# Fitting a minibinder to a patchwork of charges and rings

The target, a nucleotidyltransferase substrate binding protein, presents a mostly helical surface where charged side chains lie among aromatic ones. A binder must cover nonpolar patches without stripping water from charges that it cannot pair. Here a 68-residue minibinder approaches that problem with strands, loops and a helix.

Target sequence: MVYLIDNIDISNLLKARSKFEDFRLNLDTEQNKAGAIQAFEYCYELAWKTMKRLLEVQGKNAYTPREVFRESAAAGLISDPAVWFDCIKIRNLTVHTYDVKNVEQVIATFDDFSSMLHDFFRNLERLK

Starting binder: MKRKLDVEITGMPYNPYFDFLEVRLKWKIEGDEDPDYIEAYMASDASFDEIKKEVNKFINNLKKYAER

Structure prediction before any mutation:
């Protein structure tokens, strides 16, 4: 099924969010933690790239995640850019998950990240 | 003067949870202390030409940013 916002297909973002929430329910094993972190990475990448494409529809050019979050907040796509700025650092930590402290640091942000995705999807509903 | 851009493909692992190829990029712009990371997601059977095209899209966007 294809889901369009301003002619932008967000079907994969919806699937990634669903997978993230499924993995997040079950963080008892290292395999589930690994799956949750990979779903987090995918959600993060799809979310900021979706924001970037929406900004382009509005005639705004933003090229890095930080620029995208700043402009997205100004455009009303996200309520608080600061939590997304923090998420840049957490996403960069995922490249070093061989360290148990980094794994737990990333997982500790999942409740906030879930709320950030909810906020973004709520704002997307207004673009319909 | 334009800021120099360094980009490296650091890996292309298969993701078994989503059944795609992750094309992992590390990038740094002159003057920044730390590098940043981004991923592109490709079909698990993506050709090298398709991967190169996707990577070049990202590099071209970063060049525009570095020129600001």
């Amino acid at each position: 099924m294809v889901y369009l916002i301003d002619n932008i297909d967000i079907s994969n973002l919806l699937k990634a969010r669903s997978k993230f929430e499924d993995f997040r329910l079950n963080l008892d094993t290292e395999q589930n933690k690994a799956g949750a972190i990979q779903a987090f990475e995918y959600c993060y990448e799809l979310a900021w790239k979706t924001m970037k494409r929406l900004l382009e529809v509005q005639g705004k050019n933003a090229y890095t995640p930080r620029e995208v979050f700043r402009e997205s907040a100004a455009a009303g796509l996200i309520s608080d850019p600061a939590v997304w700025f923090d998420c840049i650092k957490i996403r960069n930590l995922t490249v070093h998950t061989y360290d148990v402290k980094n794994v737990e640091q990333v997982i500790a942000t999942f409740d906030d990240f879930s709320s950030m995705l909810h906020d973004f999807f709520r704002n997307l509903e207004r673009l319909k | 003067m334009k800021r120099k851009l360094d980009v490296e493909i650091t890996g292309m692992p298969y993701n078994p949870y989503f059944d795609f190829l992750e094309v992992r990029l590390k990038w740094k712009i002159e003057g920044d202390e730390d590098p940043d990371y981004i991923e592109a997601y490709m079909a698990s059977d993506a050709s090298f030409d398709e991967i190169k095209k996707e990577v070049n899209k990202f590099i071209n966007n970063l060049k525009k940013y570095a020129e600001r």

All structures and binding effects here are computed predictions, and experiments could tell a different story. Each variant is compared with the reference, meaning the best design so far.

## The strands and the neighbouring helix

Swapped into the starting design, Trp27Phe leaves predicted binding about the same. Either ring, projecting from the binder's second strand, rests against target Thr64, which suggests that tryptophan's extra bulk is unnecessary. The starting design remains the reference.

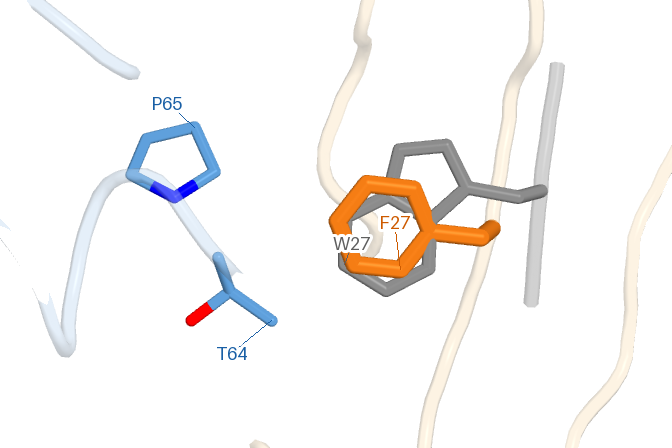
Trp27Phe beside target Thr64 and Pro65, with the old side chain in gray, the new one in orange and target residues in blue. Dashes in these pictures mark polar contacts in a single prediction; the text counts only contacts that most of the models share.

Carrying Pro13Arg/Phe58Glu, the binder is predicted to attach far more firmly. Neither original residue has a steady target contact. Now Arg13 on the first strand forms a salt bridge with target Glu41, and Glu58 on the helix forms one with target Lys49. Binder Arg24 also pairs with Glu41 and touches target Val95, though it approaches the target's similarly charged Arg91.

Charge pairing is a plausible explanation, but neither substitution can be credited alone. Both enter the reference.

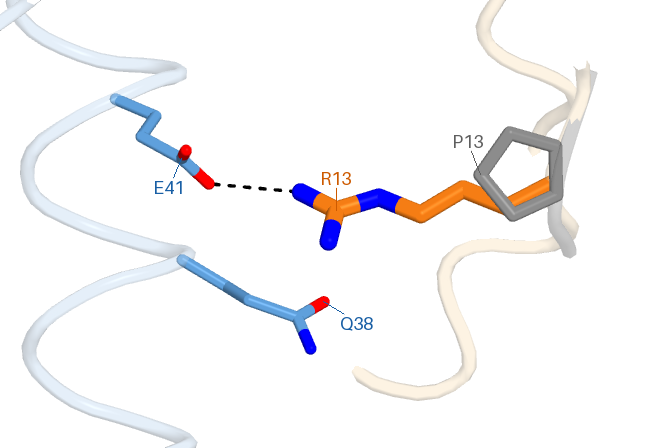
Pro13Arg with target Gln38 and Glu41.

## Along the third strand

For binding, Tyr37Ser is predicted to be detrimental. Serine keeps the backbone hydrogen bond to target Asn92 but gives up the ring's contact with Asn92 and Val95. That lost packing probably accounts for the drop, and Tyr37 stays.

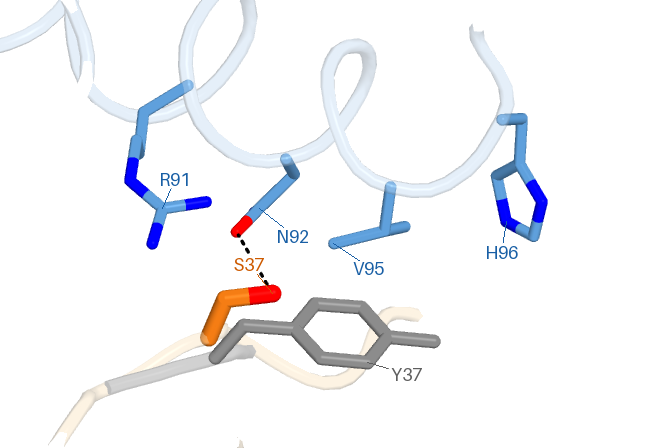
Tyr37Ser with target Arg91, Asn92, Val95 and His96.

Glu39Leu likely makes a poorer binder than the reference, according to the predictions. Leucine preserves the backbone hydrogen bonds to target Glu45 and Lys49 and still lies against Glu45 and Arg91. It cannot form the salt bridge to Arg91, however, so the charge appears to matter. Glu39 is retained.

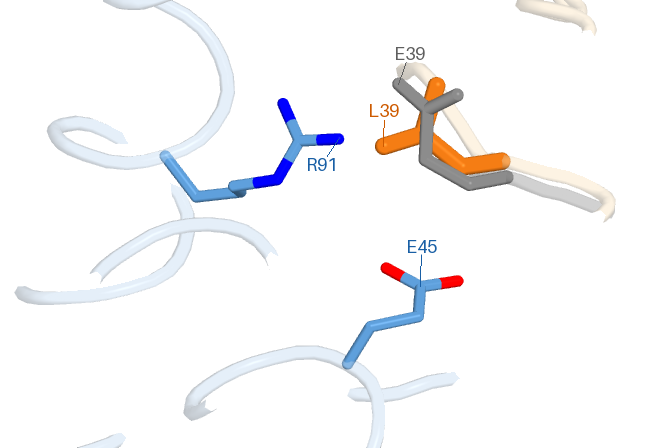
Glu39Leu with target Glu45 and Arg91.

In terms of modelled binding, Tyr41Leu is an improvement. Leucine touches target Tyr42 and Glu45, just as tyrosine does. Elsewhere, binder Asn15 loses its hydrogen bond to target Gln38, and binder Glu39 loses its packing against target Arg91 while keeping the salt bridge. These contacts do not explain the gain. Leu41 joins the reference.

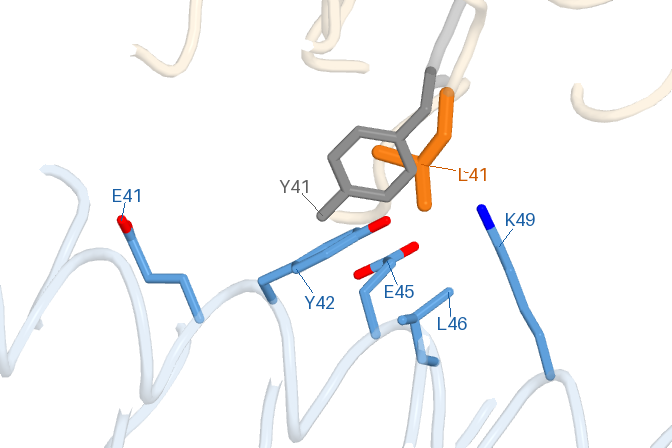
Tyr41Leu with target Glu41, Tyr42, Glu45, Leu46 and Lys49.

With Ile38Glu, the predicted interaction is severely undermined. Isoleucine nestles against target Trp48 and Pro65, whereas glutamate keeps only Trp48. Placing a carboxylate on this nonpolar patch probably adds a cost for shedding its water, and the substitution is dropped.

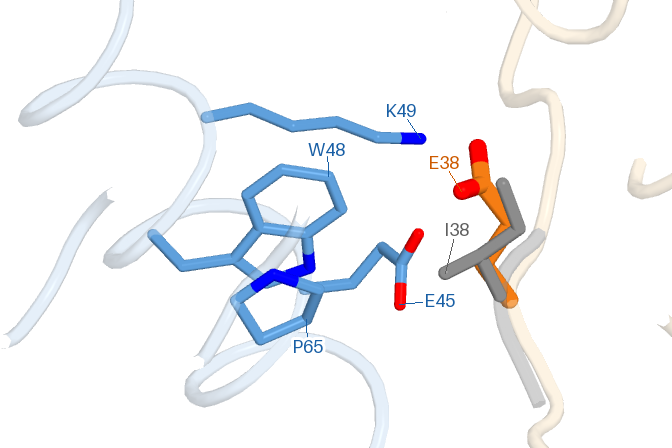
Ile38Glu with target Glu45, Trp48, Lys49 and Pro65.

Introduced into the reference, Ile38Tyr greatly impairs predicted binding. Tyrosine also keeps target Trp48 and loses Pro65. The effects spread: binder Glu39 loses its backbone hydrogen bond to target Glu45, and binder Tyr17 parts from target Gly35 and Gln38, although new contacts form at target Tyr42. The ring may be too large to let the strand seat properly. Ile38 stays.

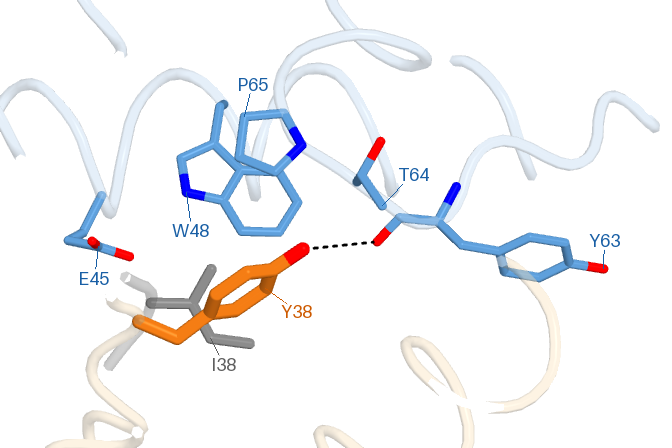
Ile38Tyr with target Glu45, Trp48, Tyr63, Thr64 and Pro65.

Carrying Ile38Val, the binder is expected to attach about as firmly as the reference. Valine reaches both target Trp48 and Pro65, though binder Tyr37 and Tyr65 lose some contact with the target. Taken together, the variants at position 38 suggest a need for a compact, branched, nonpolar side chain. The reference keeps isoleucine.

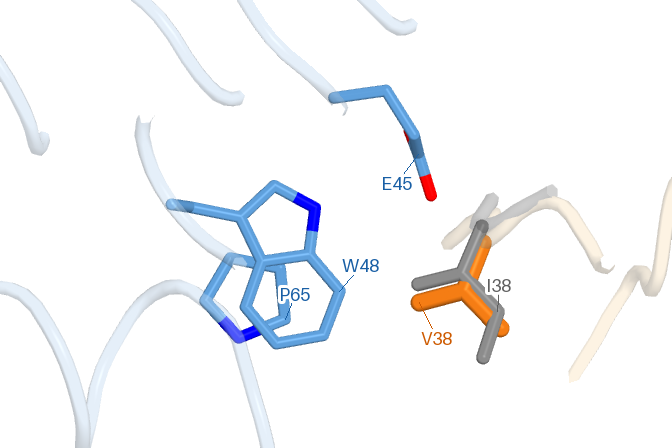
Ile38Val with target Glu45, Trp48 and Pro65.

## Facing target Glu41 and Tyr42

For binding, Phe20Val is computed to be beneficial. This second-strand position leans on target Tyr42 before and after, so the contacts offer no clear reason. Valine's general preference for strands, or an easier fit beside the target's ring, may contribute. Val20 is carried forward.

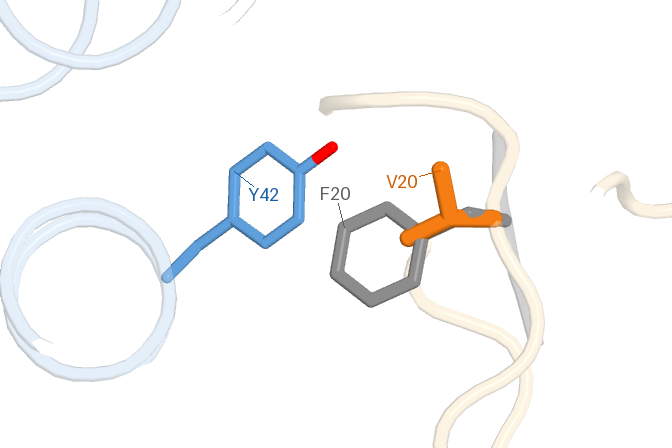
Phe20Val with target Tyr42.

Arg13Lys gives a binder predicted to be on par with the reference. Lysine maintains the salt bridge to target Glu41 but lacks arginine's contact with target Gln38, which therefore seems dispensable. Arg13 remains.

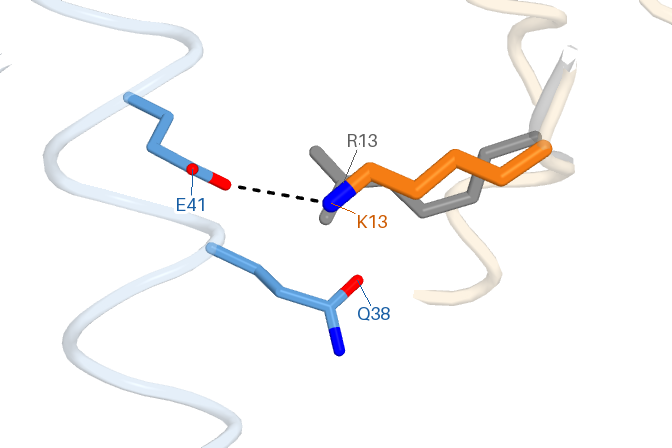
Arg13Lys with target Gln38 and Glu41.

## From the binder's helix across to its strands

In terms of predicted binding, Tyr65Lys is a step backward. At this helix position both side chains lie against target Tyr63, Thr64 and Glu67, and lysine even adds a salt bridge to Glu67. A broad, rigid ring probably covers this surface better than a flexible chain, and an added charge pair need not make up the difference. Tyr65 stays.

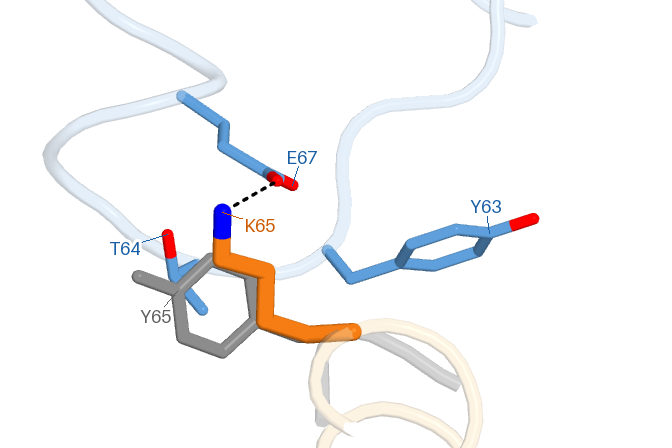
Tyr65Lys with target Tyr63, Thr64 and Glu67.

With Arg13Phe/Arg24Glu, the modelled strength of the interaction is essentially undisturbed. The binder's first and second strands both give up their salt bridges to target Glu41. Phe13 finds no lasting partner, and Glu24 only grazes target Arg91 and Val95.

Relief of the repulsion between binder Arg24 and target Arg91 might offset the loss, or the bridges may simply be worth little. Either way, the result cautions against attributing the earlier Pro13Arg/Phe58Glu gain to arginine's charge. The reference is unchanged.

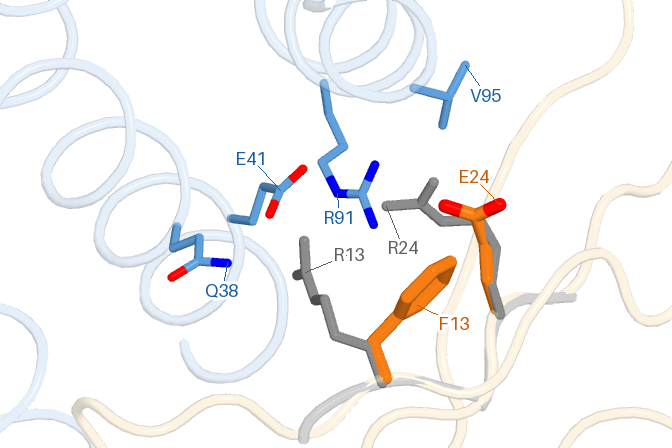
Arg13Phe/Arg24Glu with target Gln38, Glu41, Arg91 and Val95.

## Around the target's Tyr63 loop

Swapped into the binder's helix, Asn61Asp does not appreciably alter predicted binding. Aspartate keeps the contact with target Tyr63 and adds a salt bridge to target Lys52. Water competes for such charges, which may be why the new pair brings no clear benefit. The binder keeps Asn61.

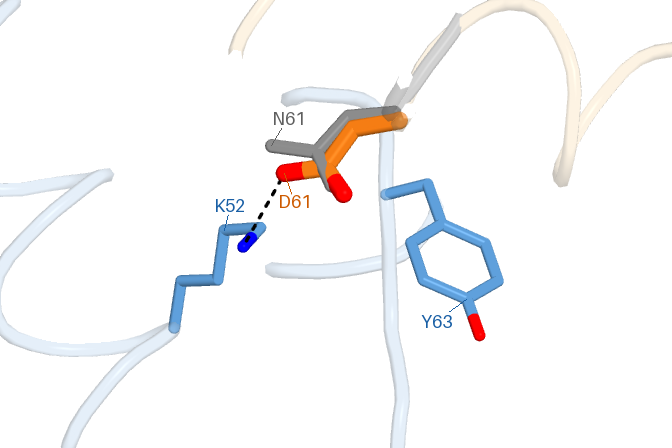
Binder Asn61Asp with target Lys52 and Tyr63.

Carrying Arg68Lys, the binder is expected to hold on with about equal firmness. Its terminal residue still touches target Tyr63 and pairs with Glu67, but no longer packs against Glu67 or hydrogen bonds to the backbone of target Asn61. Those extras seem to add little. Arg68 remains in the reference.

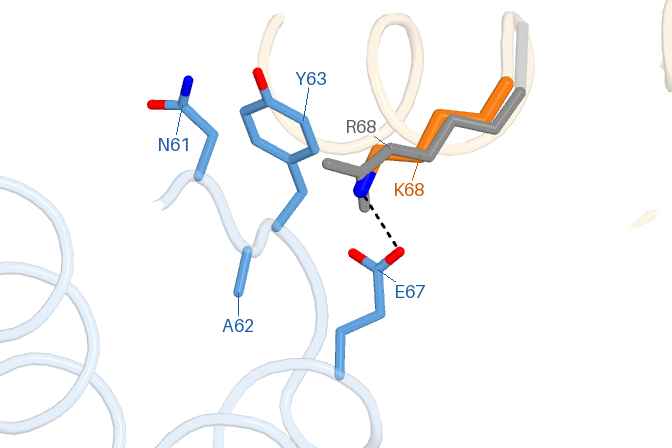
Arg68Lys with target Asn61, Ala62, Tyr63 and Glu67.

For binding, Leu62Asn/Tyr65His is predicted to be strongly detrimental. Binder position 62 only brushes the target, at Thr64 before and Tyr63 after. His65 stays against Tyr63 and hydrogen bonds to Glu67, but loses tyrosine's packing with Thr64 and Glu67. Hydrogen bonds also vanish from binder Asp36 and Tyr37 to target Asn92, and from binder Arg68 to target Asn61.

The smaller ring could be responsible, as could asparagine unsettling the helix, and the pair does not separate these effects. Neither substitution is kept.

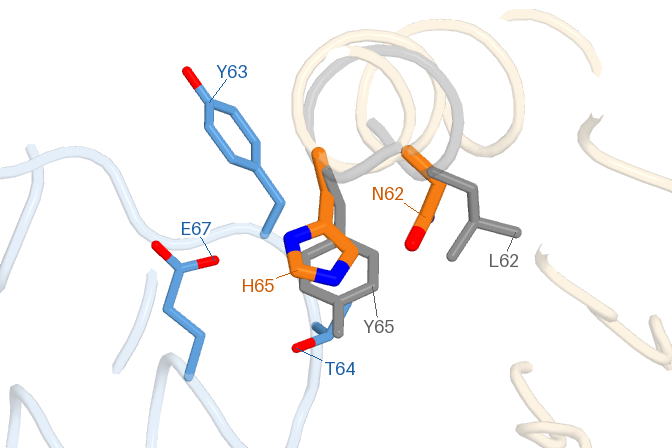
Leu62Asn/Tyr65His with target Tyr63, Thr64 and Glu67.

## The binder's aromatic loop and third strand

Phe18Leu/Tyr37Phe yields a binder predicted to be poorer than the reference. In the loop, Phe18 sits among target Ala16, Lys19, Ala39 and Tyr42, and leucine trades Ala39 for Lys15. Phe37 reproduces tyrosine's contacts with target Asn92 and Val95. The shifted loop packing is a plausible cause, but the missing hydroxyl at position 37 cannot be ruled out. Both original residues stay.

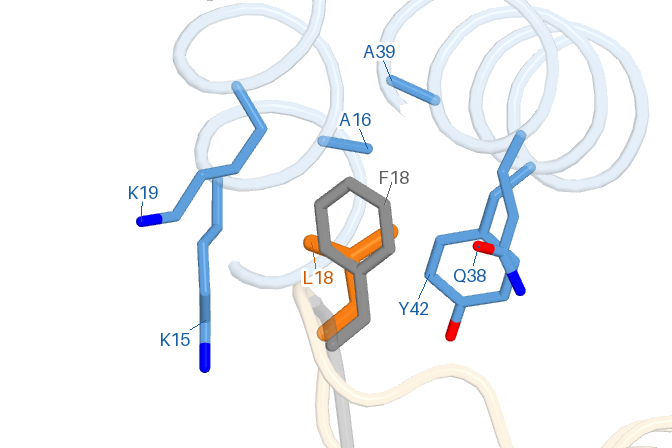
Phe18Leu with target Lys15, Ala16, Lys19, Gln38, Ala39 and Tyr42.

## What this target wants

The best design overall carries Pro13Arg/Phe20Val/Tyr41Leu/Phe58Glu. It is predicted to bind far better than the starting design, and its interface is modelled with confidence.

Final binder: MKRKLDVEITGMRYNPYFDVLEVRLKWKIEGDEDPDYIEALMASDASFDEIKKEVNKEINNLKKYAER

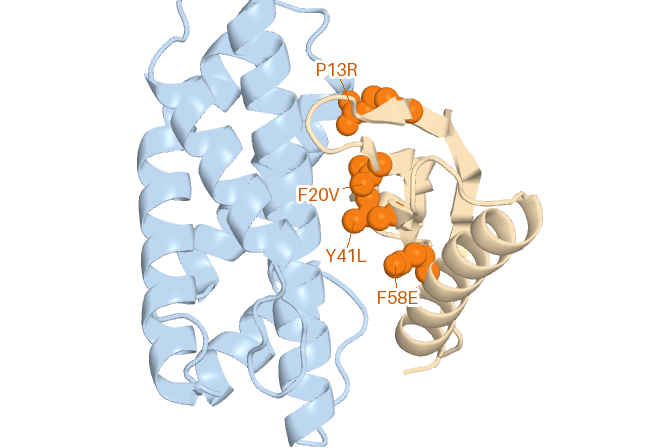
The whole final complex, with the target in pale blue, the binder in pale orange and side chains that differ from the start as orange spheres.

The predictions favor a closely fitted third strand in the binder: a ring at position 37 over target Asn92 and Val95, isoleucine or valine at 38 against target Trp48 and Pro65, and glutamate at 39 opposite target Arg91. Beside target Tyr42, the binder's smaller Val20 and Leu41 are preferred to the aromatic residues they replace. Toward the edges, the predictions support keeping binder Tyr65 and, less certainly because they change only in pairs, Phe18 and Leu62.

Binder Arg13 and Glu58 are favored together, facing target Glu41 and Lys49, although position 13 accepts alternatives. Binder positions 27, 61 and 68 tolerate conservative substitutions. The changes to avoid are a negative charge or large ring at 38, loss of the acid at 39, and loss of the ring at 37 or 65, even when a new salt bridge comes in exchange.